User: What is the target, and where does the binder sit on it?

Reply: The target is muconolactone Delta-isomerase from Actinomycetota. The site spans a helix, nearby strands and their connecting loop. Every structure and binding outcome described here is a computational prediction, not a measurement.

User: The target sequence is: MEFLVRTENTLPPDTPDDVRESLRKGERERAMQLRESGILKRLWRVPGRNATIGLYEAADPAELHDALVSLPMWKWMDITVEALATHPQEKAP

The starting design, an 88-residue minibinder, is: SEEELRRILRRHEEVFRREVRRAAERGGGEGDMRQLASEKRFQRSILRVMAGLSDEEIDRAIDAVLRRVLRRAESPLEAEITRRLMAS

Predicted complex (target, then binder):
């Protein structure tokens, strides 16, 4: 199943710079692992907002959950999920 | 289907139970409660998109799941965290 996941990052602005950079590095590394495994398909930045949209392919909501919780920024993410189905026009040649 | 909904709700229960236990291990502070609130919002989104429930049906379903988590709490702190999550 494909899921479109919108995340807004609420990391406190007074987070020490070394802590912030460590979290960003861990986030990039974990996202790369999710891409390599095929769970994370694509990421977009949302212009004008502190938000990211990710396209995830997971067997079920539990696999999606485990992927998202594994991200270092998880506890600062405001998350909204949309489940996607194949559009009829995508099935026809 | 009713069977698929039951499967989703059982998974929600196990996820909430795990996350409440983790929060209790960390002391149940403000950061832990923020993480649990994010979890609750995630599970609500899953019910909306996978089961097509109304907001009222989602509220009842999540509340029922959290009541079962509360009954299975293994410490006073787990119970308190669960009650705070239910009230949020």
């Amino acid at each position: 199943m494909e899921f479109l996941v919108r995340t807004e990052n609420t990391l406190p602005p007074d987070t020490p710079d070394d802590v912030r950079e460590s979290l960003r590095k861990g986030e990039r590394e974990r996202a790369m692992q999710l891409r390599e495994s095929g769970i994370l398909k694509r990421l977009w930045r949302v212009p004008g907002r502190n938000a990211t949209i990710g396209l995830y392919e997971a067997a079920d909501p539990a696999e999606l959950h485990d992927a998202l919780v594994s991200l270092p920024m998880w506890k600062w993410m405001d998350i909204t999920v949309e489940a996607l189905a194949t559009h009829p026009q995508e099935k026809a040649p | 289907s009713e069977e698929e909904l039951r499967r989703i709700l059982r998974r929600h229960e196990e996820v909430f139970r795990r996350e409440v236990r983790r929060a209790a291990e960390r002391g149940g502070g403000e950061g832990d409660m923020r993480q649990l609130a994010s979890e609750k919002r995630f599970q609500r989104s899953i019910l909306r998109v996978m089961a097509g429930l109304s907001d009222e049906e989602i509220d009842r379903a999540i509340d029922a799941v959290l009541r079962r988590v509360l009954r299975r709490a293994e410490s006073p702190l787990e119970a308190e965290i669960t009650r705070r999550l239910m009230a949020s």

How do they meet?

Reply: The binder's first helix touches target A62 and H65. Its second helix runs along the target's W74 loop and the following strand, setting binder F42 against target L64, H65, L68 and V81. This design is the current lead, and each mutant builds on whichever design leads at the time.

User: What does E19P+R34K do? Binder E19, in the first helix, has no steady target contact, while R34, in the second, hydrogen-bonds to target T10.

Reply: Predicted binding is weaker, and no reliable pose emerges. Proline may disrupt the helix, though the two edits' effects cannot be separated.

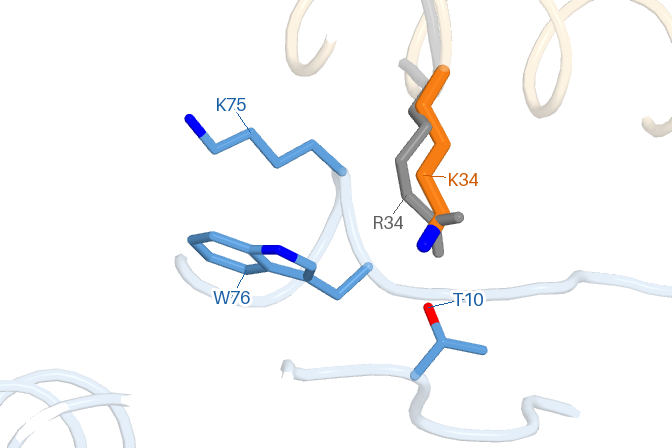
R34K is overlaid on the earlier pose near target T10, K75 and W76, with the old side chain gray, the new one orange and target residues blue. In every panel, a dashed line is a polar contact in that particular model; the description keeps to bonds found in a majority of the models.

User: And R34N+I46V? Besides R34, this changes I46, a second-helix residue resting against target P61.

Reply: The modelled interaction gets weaker, with the binder's placement uncertain. Both side chains shorten and might no longer reach their partners.

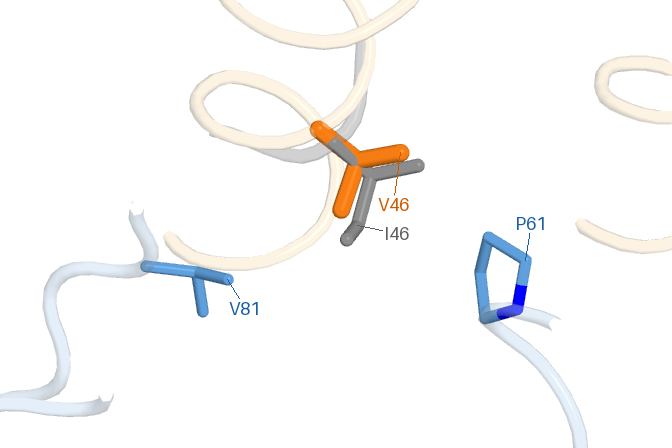
I46V is superimposed on the earlier pose beside target P61 and V81.

User: What about R11E+R34L? Binder R11 touches target A62 from the first helix, and R34 has its T10 bond.

Reply: Predicted binding is about the same, so the starting design stays. E11 has no steady partner, while L34 lies against target K75. The T10 bond appears dispensable.

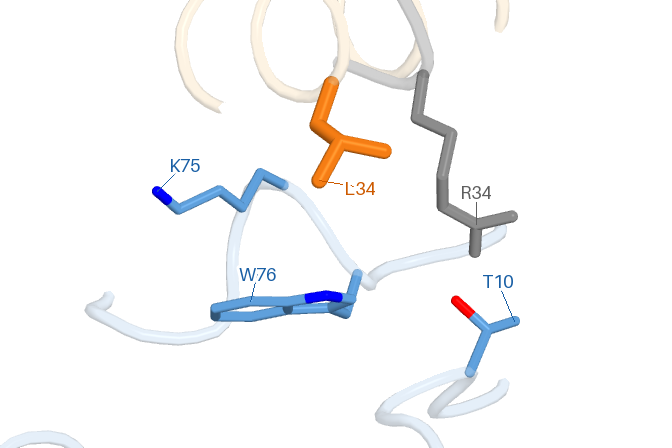
R34L is shown with target T10, K75 and W76.

User: How does R22N+S45K fare? First-helix R22 has no lasting target contact, and second-helix S45 sits against target V81.

Reply: This mutant has weaker predicted binding and no dependable pose. Lysine may be too long to fit beside the strand, although R22N could contribute.

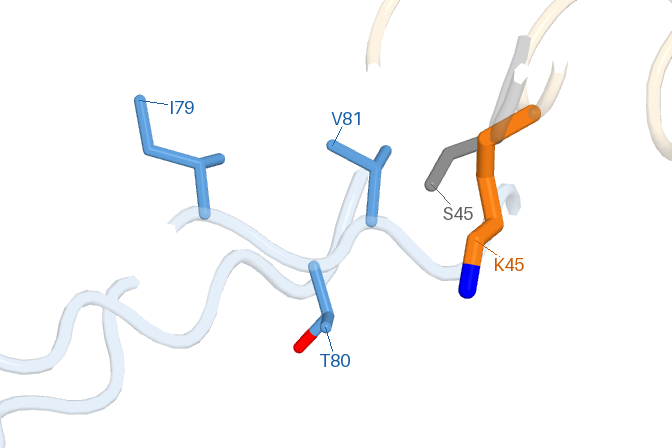
S45K appears beside target I79, T80 and V81.

User: What about E39S alone? Second-helix E39 hydrogen-bonds to target H65 and leans on both H65 and W74.

Reply: The modelled interaction weakens, and the binder cannot be placed reliably. In this design, glutamate's contacts probably help hold the helix in position.

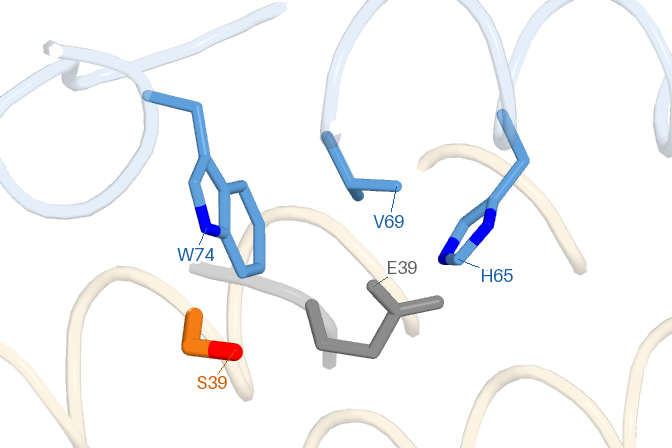
E39S is drawn with target H65, V69 and W74.

User: And Q35R+R60E? Second-helix Q35 lies against target W74 and K75, while third-helix R60 makes no steady target contact.

Reply: Predicted binding is essentially unchanged, and neither edit is kept. R35 touches W74 but not K75, and binder V49 picks up target E82, perhaps an even trade.

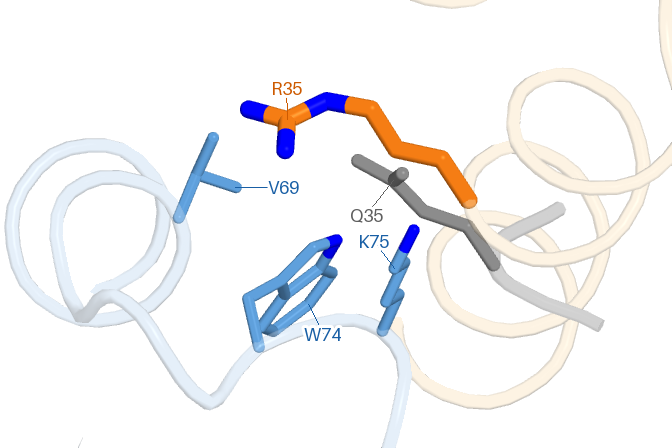
Q35R is shown near target V69, W74 and K75.

User: What does Q43Y do? Q43, in the second helix, only grazes target H65.

Reply: The modelled interaction holds level, so the current lead stays. Tyrosine finds no steady partner, suggesting that this position contributes little.

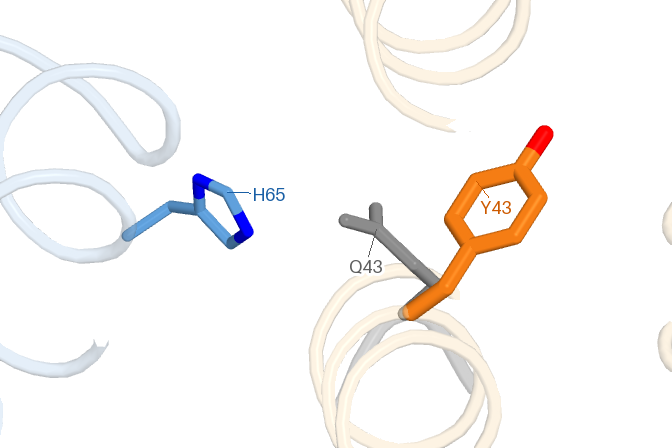
Q43Y is drawn beside target H65.

User: How about R34L+S45M, changing the residues that meet target T10 and V81?

Reply: Predicted binding is weaker, with no trustworthy pose. Since R34L is tolerated alongside R11E, methionine's bulk at position 45 is the likelier cause.

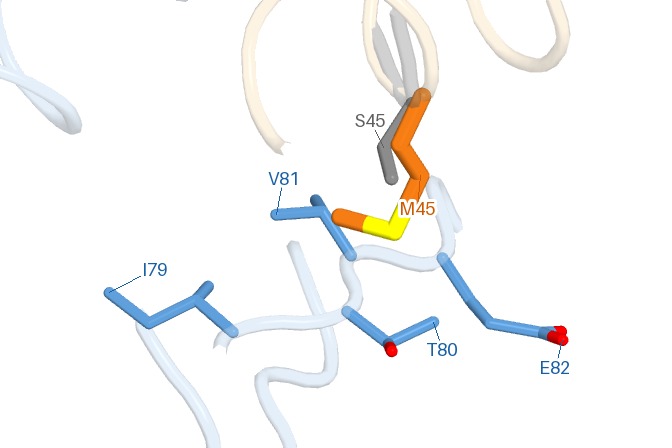
S45M is overlaid on the earlier pose along target I79 through E82.

User: What happens with Q35R+V49T? Q35 touches target W74 and K75, and V49, farther along the same helix, touches target A83.

Reply: Predicted binding is far stronger, and this mutant becomes the current lead. R35 keeps both loop contacts, while T49 nestles against target V81 and E82 and hydrogen-bonds to the A83 backbone. Threonine resembles valine in shape but offers a hydroxyl, which may anchor the helix to the strand. Q35R's neutral showing with R60E points toward V49T, but neither edit is isolated.

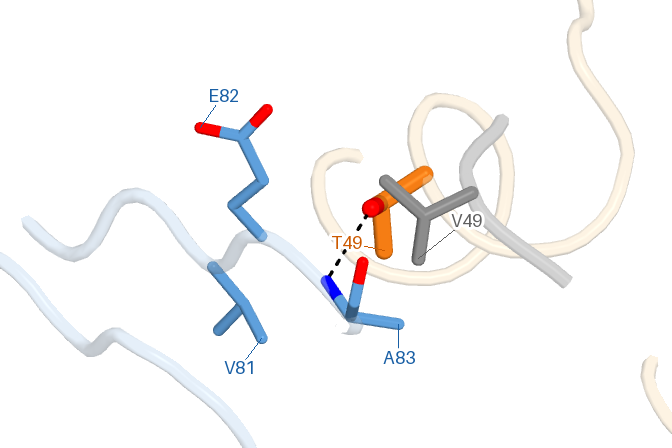
V49T is shown with target V81, E82 and A83.

User: And R35D+R41F? R35 meets target W74 and K75. Second-helix R41 forms a salt bridge with target D78 and a hydrogen bond to the M77 backbone.

Reply: The modelled interaction gets far weaker, leaving no reliable pose. Phenylalanine can make neither of R41's polar links, and aspartate may be too short to cover W74. Either could be responsible.

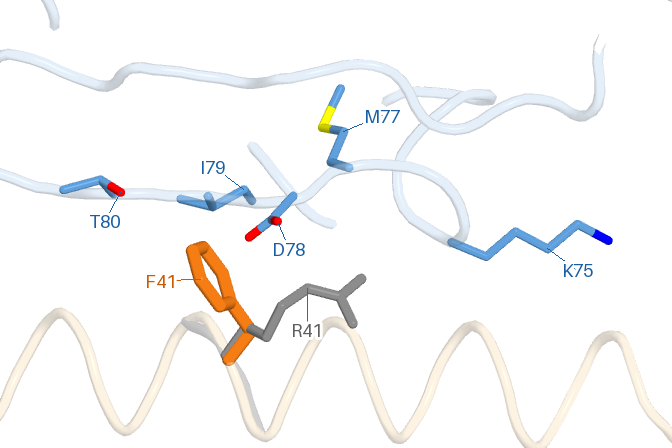
R41F is superimposed on the earlier pose near target M77, D78 and I79.

User: What about V20F+G31D? First-helix V20 has no steady target contact, and second-helix G31 just brushes target K75.

Reply: Predicted binding is stronger, so both edits join the current lead. D31 rests against K75 and forms a salt bridge with it, while F20 still lacks a target partner. The charge pair is the plausible reason, though an indirect effect of F20 remains possible.

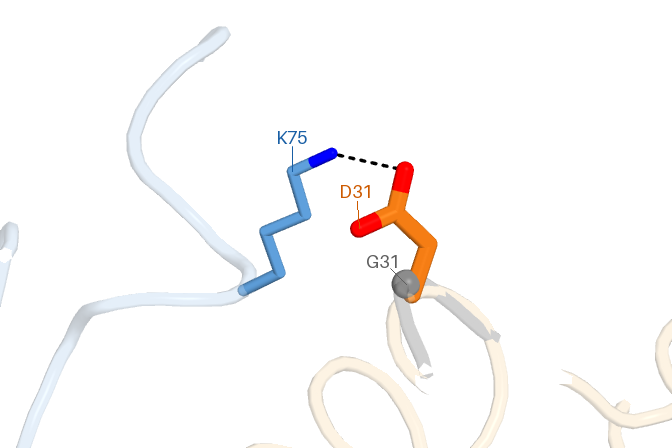
G31D appears beside target K75.

User: How does S38N do? Second-helix S38 touches target W74 and hydrogen-bonds to the backbone of W74, K75 and M77.

Reply: It weakens the modelled interaction. N38 keeps the W74 and M77 bonds and presses against M77, but the K75 bond disappears, and binder F42 loses touch with W74. The larger side chain probably nudges the helix away from the loop.

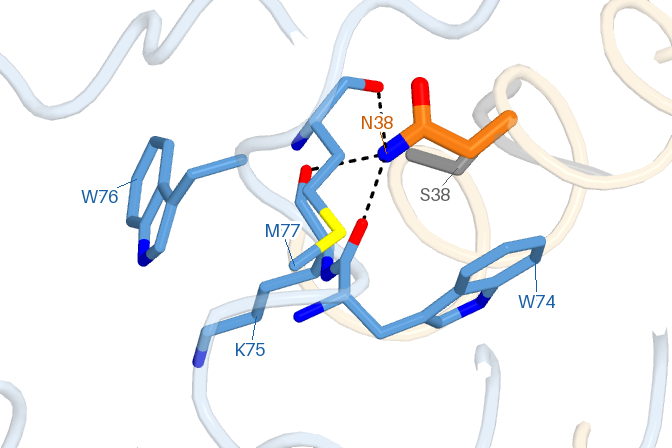
S38N is drawn with target W74 through M77.

User: And S45Q? In the current lead, S45 touches target V81 and hydrogen-bonds to its backbone.

Reply: Predicted binding is weaker. Q45 retains those contacts and adds target T80, but binder R35 loses W74, S38 loses its M77 bond, and I46 loses V81. As with lysine and methionine, extra length seems to unseat the helix.

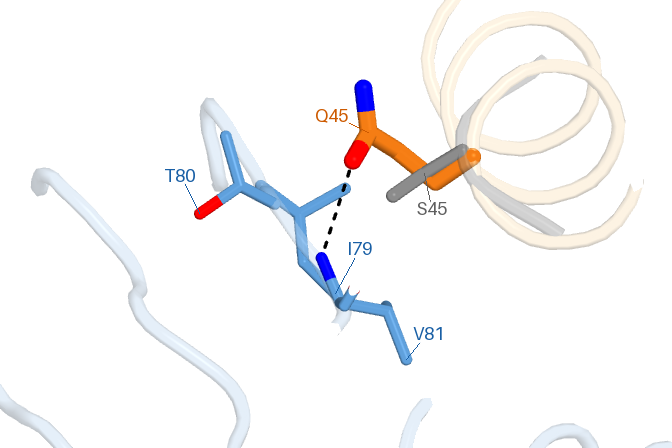
S45Q is shown beside target I79, T80 and V81.

User: What does R18Y do? First-helix R18 makes only glancing contact with target H65.

Reply: The modelled interaction becomes far weaker. Y18 has no steady target contact, and the contacts do not explain so large a drop. Losing positive charge near an acidic target helix is one possibility.

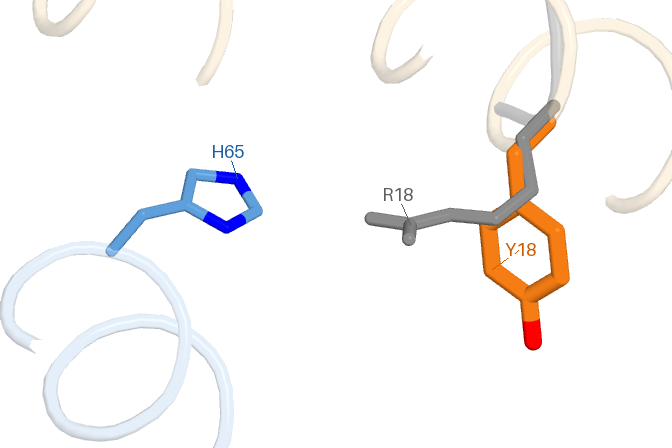
R18Y is drawn with target H65.

User: How about R11E+E39L? R11 touches target A62, while E39 bonds to H65 and lies against H65 and W74.

Reply: Predicted binding comes out weaker. E11 sits near the likewise negative target D60, and L39 merely touches H65. Binder E19 gains contact with H65, but S38 loses its M77 bond and R41 its packing against D78. Charge repulsion and lost hydrogen bonds may both matter, though R11E is tolerated in the earlier pairing.

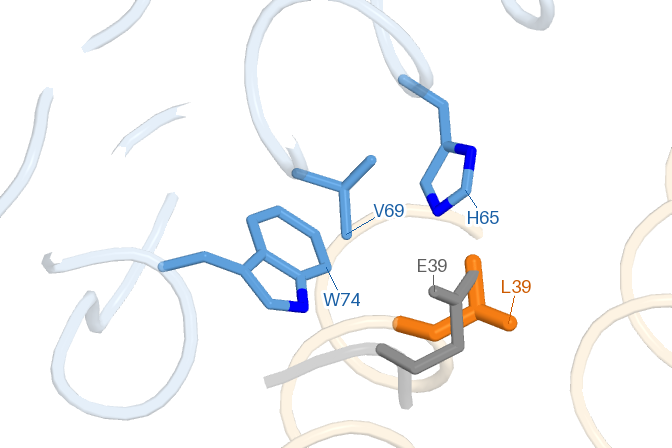
E39L appears with target H65, V69 and W74.

User: What does E39S do in the current lead, where E39 still contacts target H65 and W74?

Reply: Here the modelled interaction gets stronger, and the edit is kept. S39 hydrogen-bonds to both H65 and W74. Binder I8 and H12 now reach target P61, and H12 bonds to H65, although R41 loses its packing against D78. The same edit weakens predicted binding in the starting design, so perhaps a smaller residue lets the first helix draw closer only once the second is anchored elsewhere.

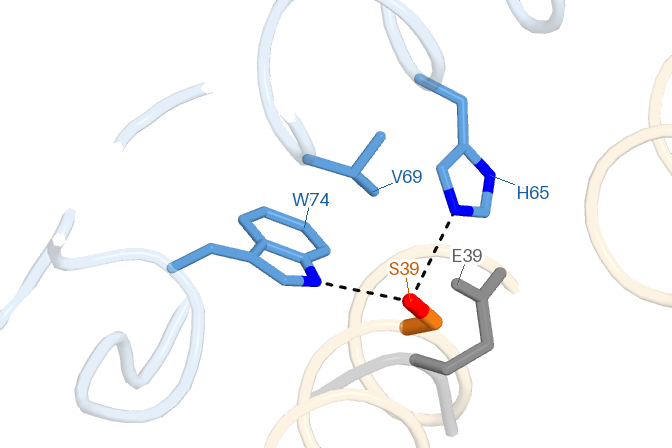
E39S is shown among target H65, V69 and W74.

User: And R18H+R41I? R18 now forms a salt bridge with target D66, while R41 pairs with D78 and bonds to the M77 backbone.

Reply: Predicted binding is far weaker, and the pose is unresolved. Removing both arginines probably breaks both salt bridges, but their shares of the loss are unknown.

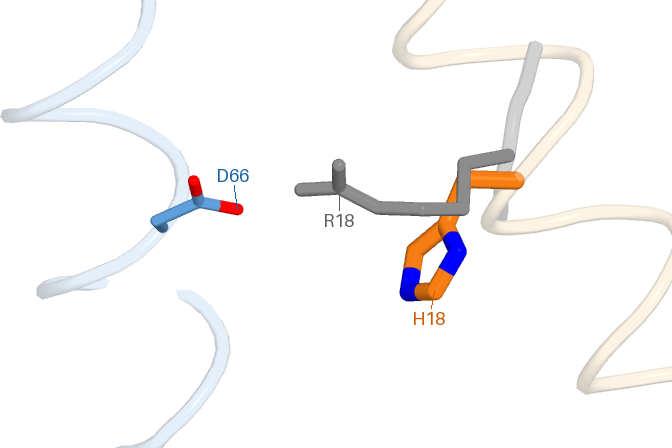
R18H is overlaid on the earlier pose beside target D66.

User: Which design comes out best overall?

Reply: The one carrying V20F+G31D+Q35R+E39S+V49T. Its predicted binding is far stronger than the starting design's, and its interface is modelled with confidence.

Its sequence is: SEEELRRILRRHEEVFRREFRRAAERGGGEDDMRRLASSKRFQRSILRTMAGLSDEEIDRAIDAVLRRVLRRAESPLEAEITRRLMAS

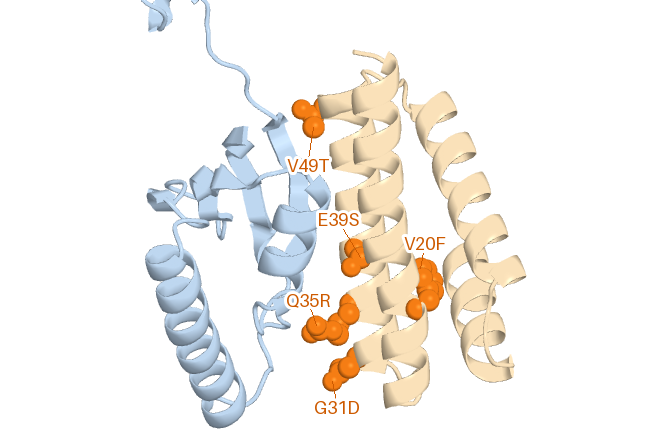
The final complex shows the target in pale blue and the binder in pale orange, with side chains that differ from the start as orange spheres.

User: What does this target want from a binder?

Reply: The predictions favor a hydrophobic center on the binder's second helix. F42 sits among target L64, L68, W74, I79 and V81, while I46 and M50 cover target P61. F42 and M50 are never edited, so their roles rest on contacts alone.

Around that center, they favor small hydroxyl side chains. Binder S38, S45 and T49 bond to the target's backbone, and S39 bonds to H65 and W74, though it helps only in the design carrying the other retained edits.

At the rim, they favor complementary charges: binder R11, R18 and R41 opposite target D60, D66 and D78, and binder D31 opposite target K75, with R35 lying across the loop.

The predictions argue against larger residues at binder positions 38 and 45 and against replacing R18. With less certainty, because those edits come in pairs, they also discourage hydrophobic replacements for R41 and proline within the first helix.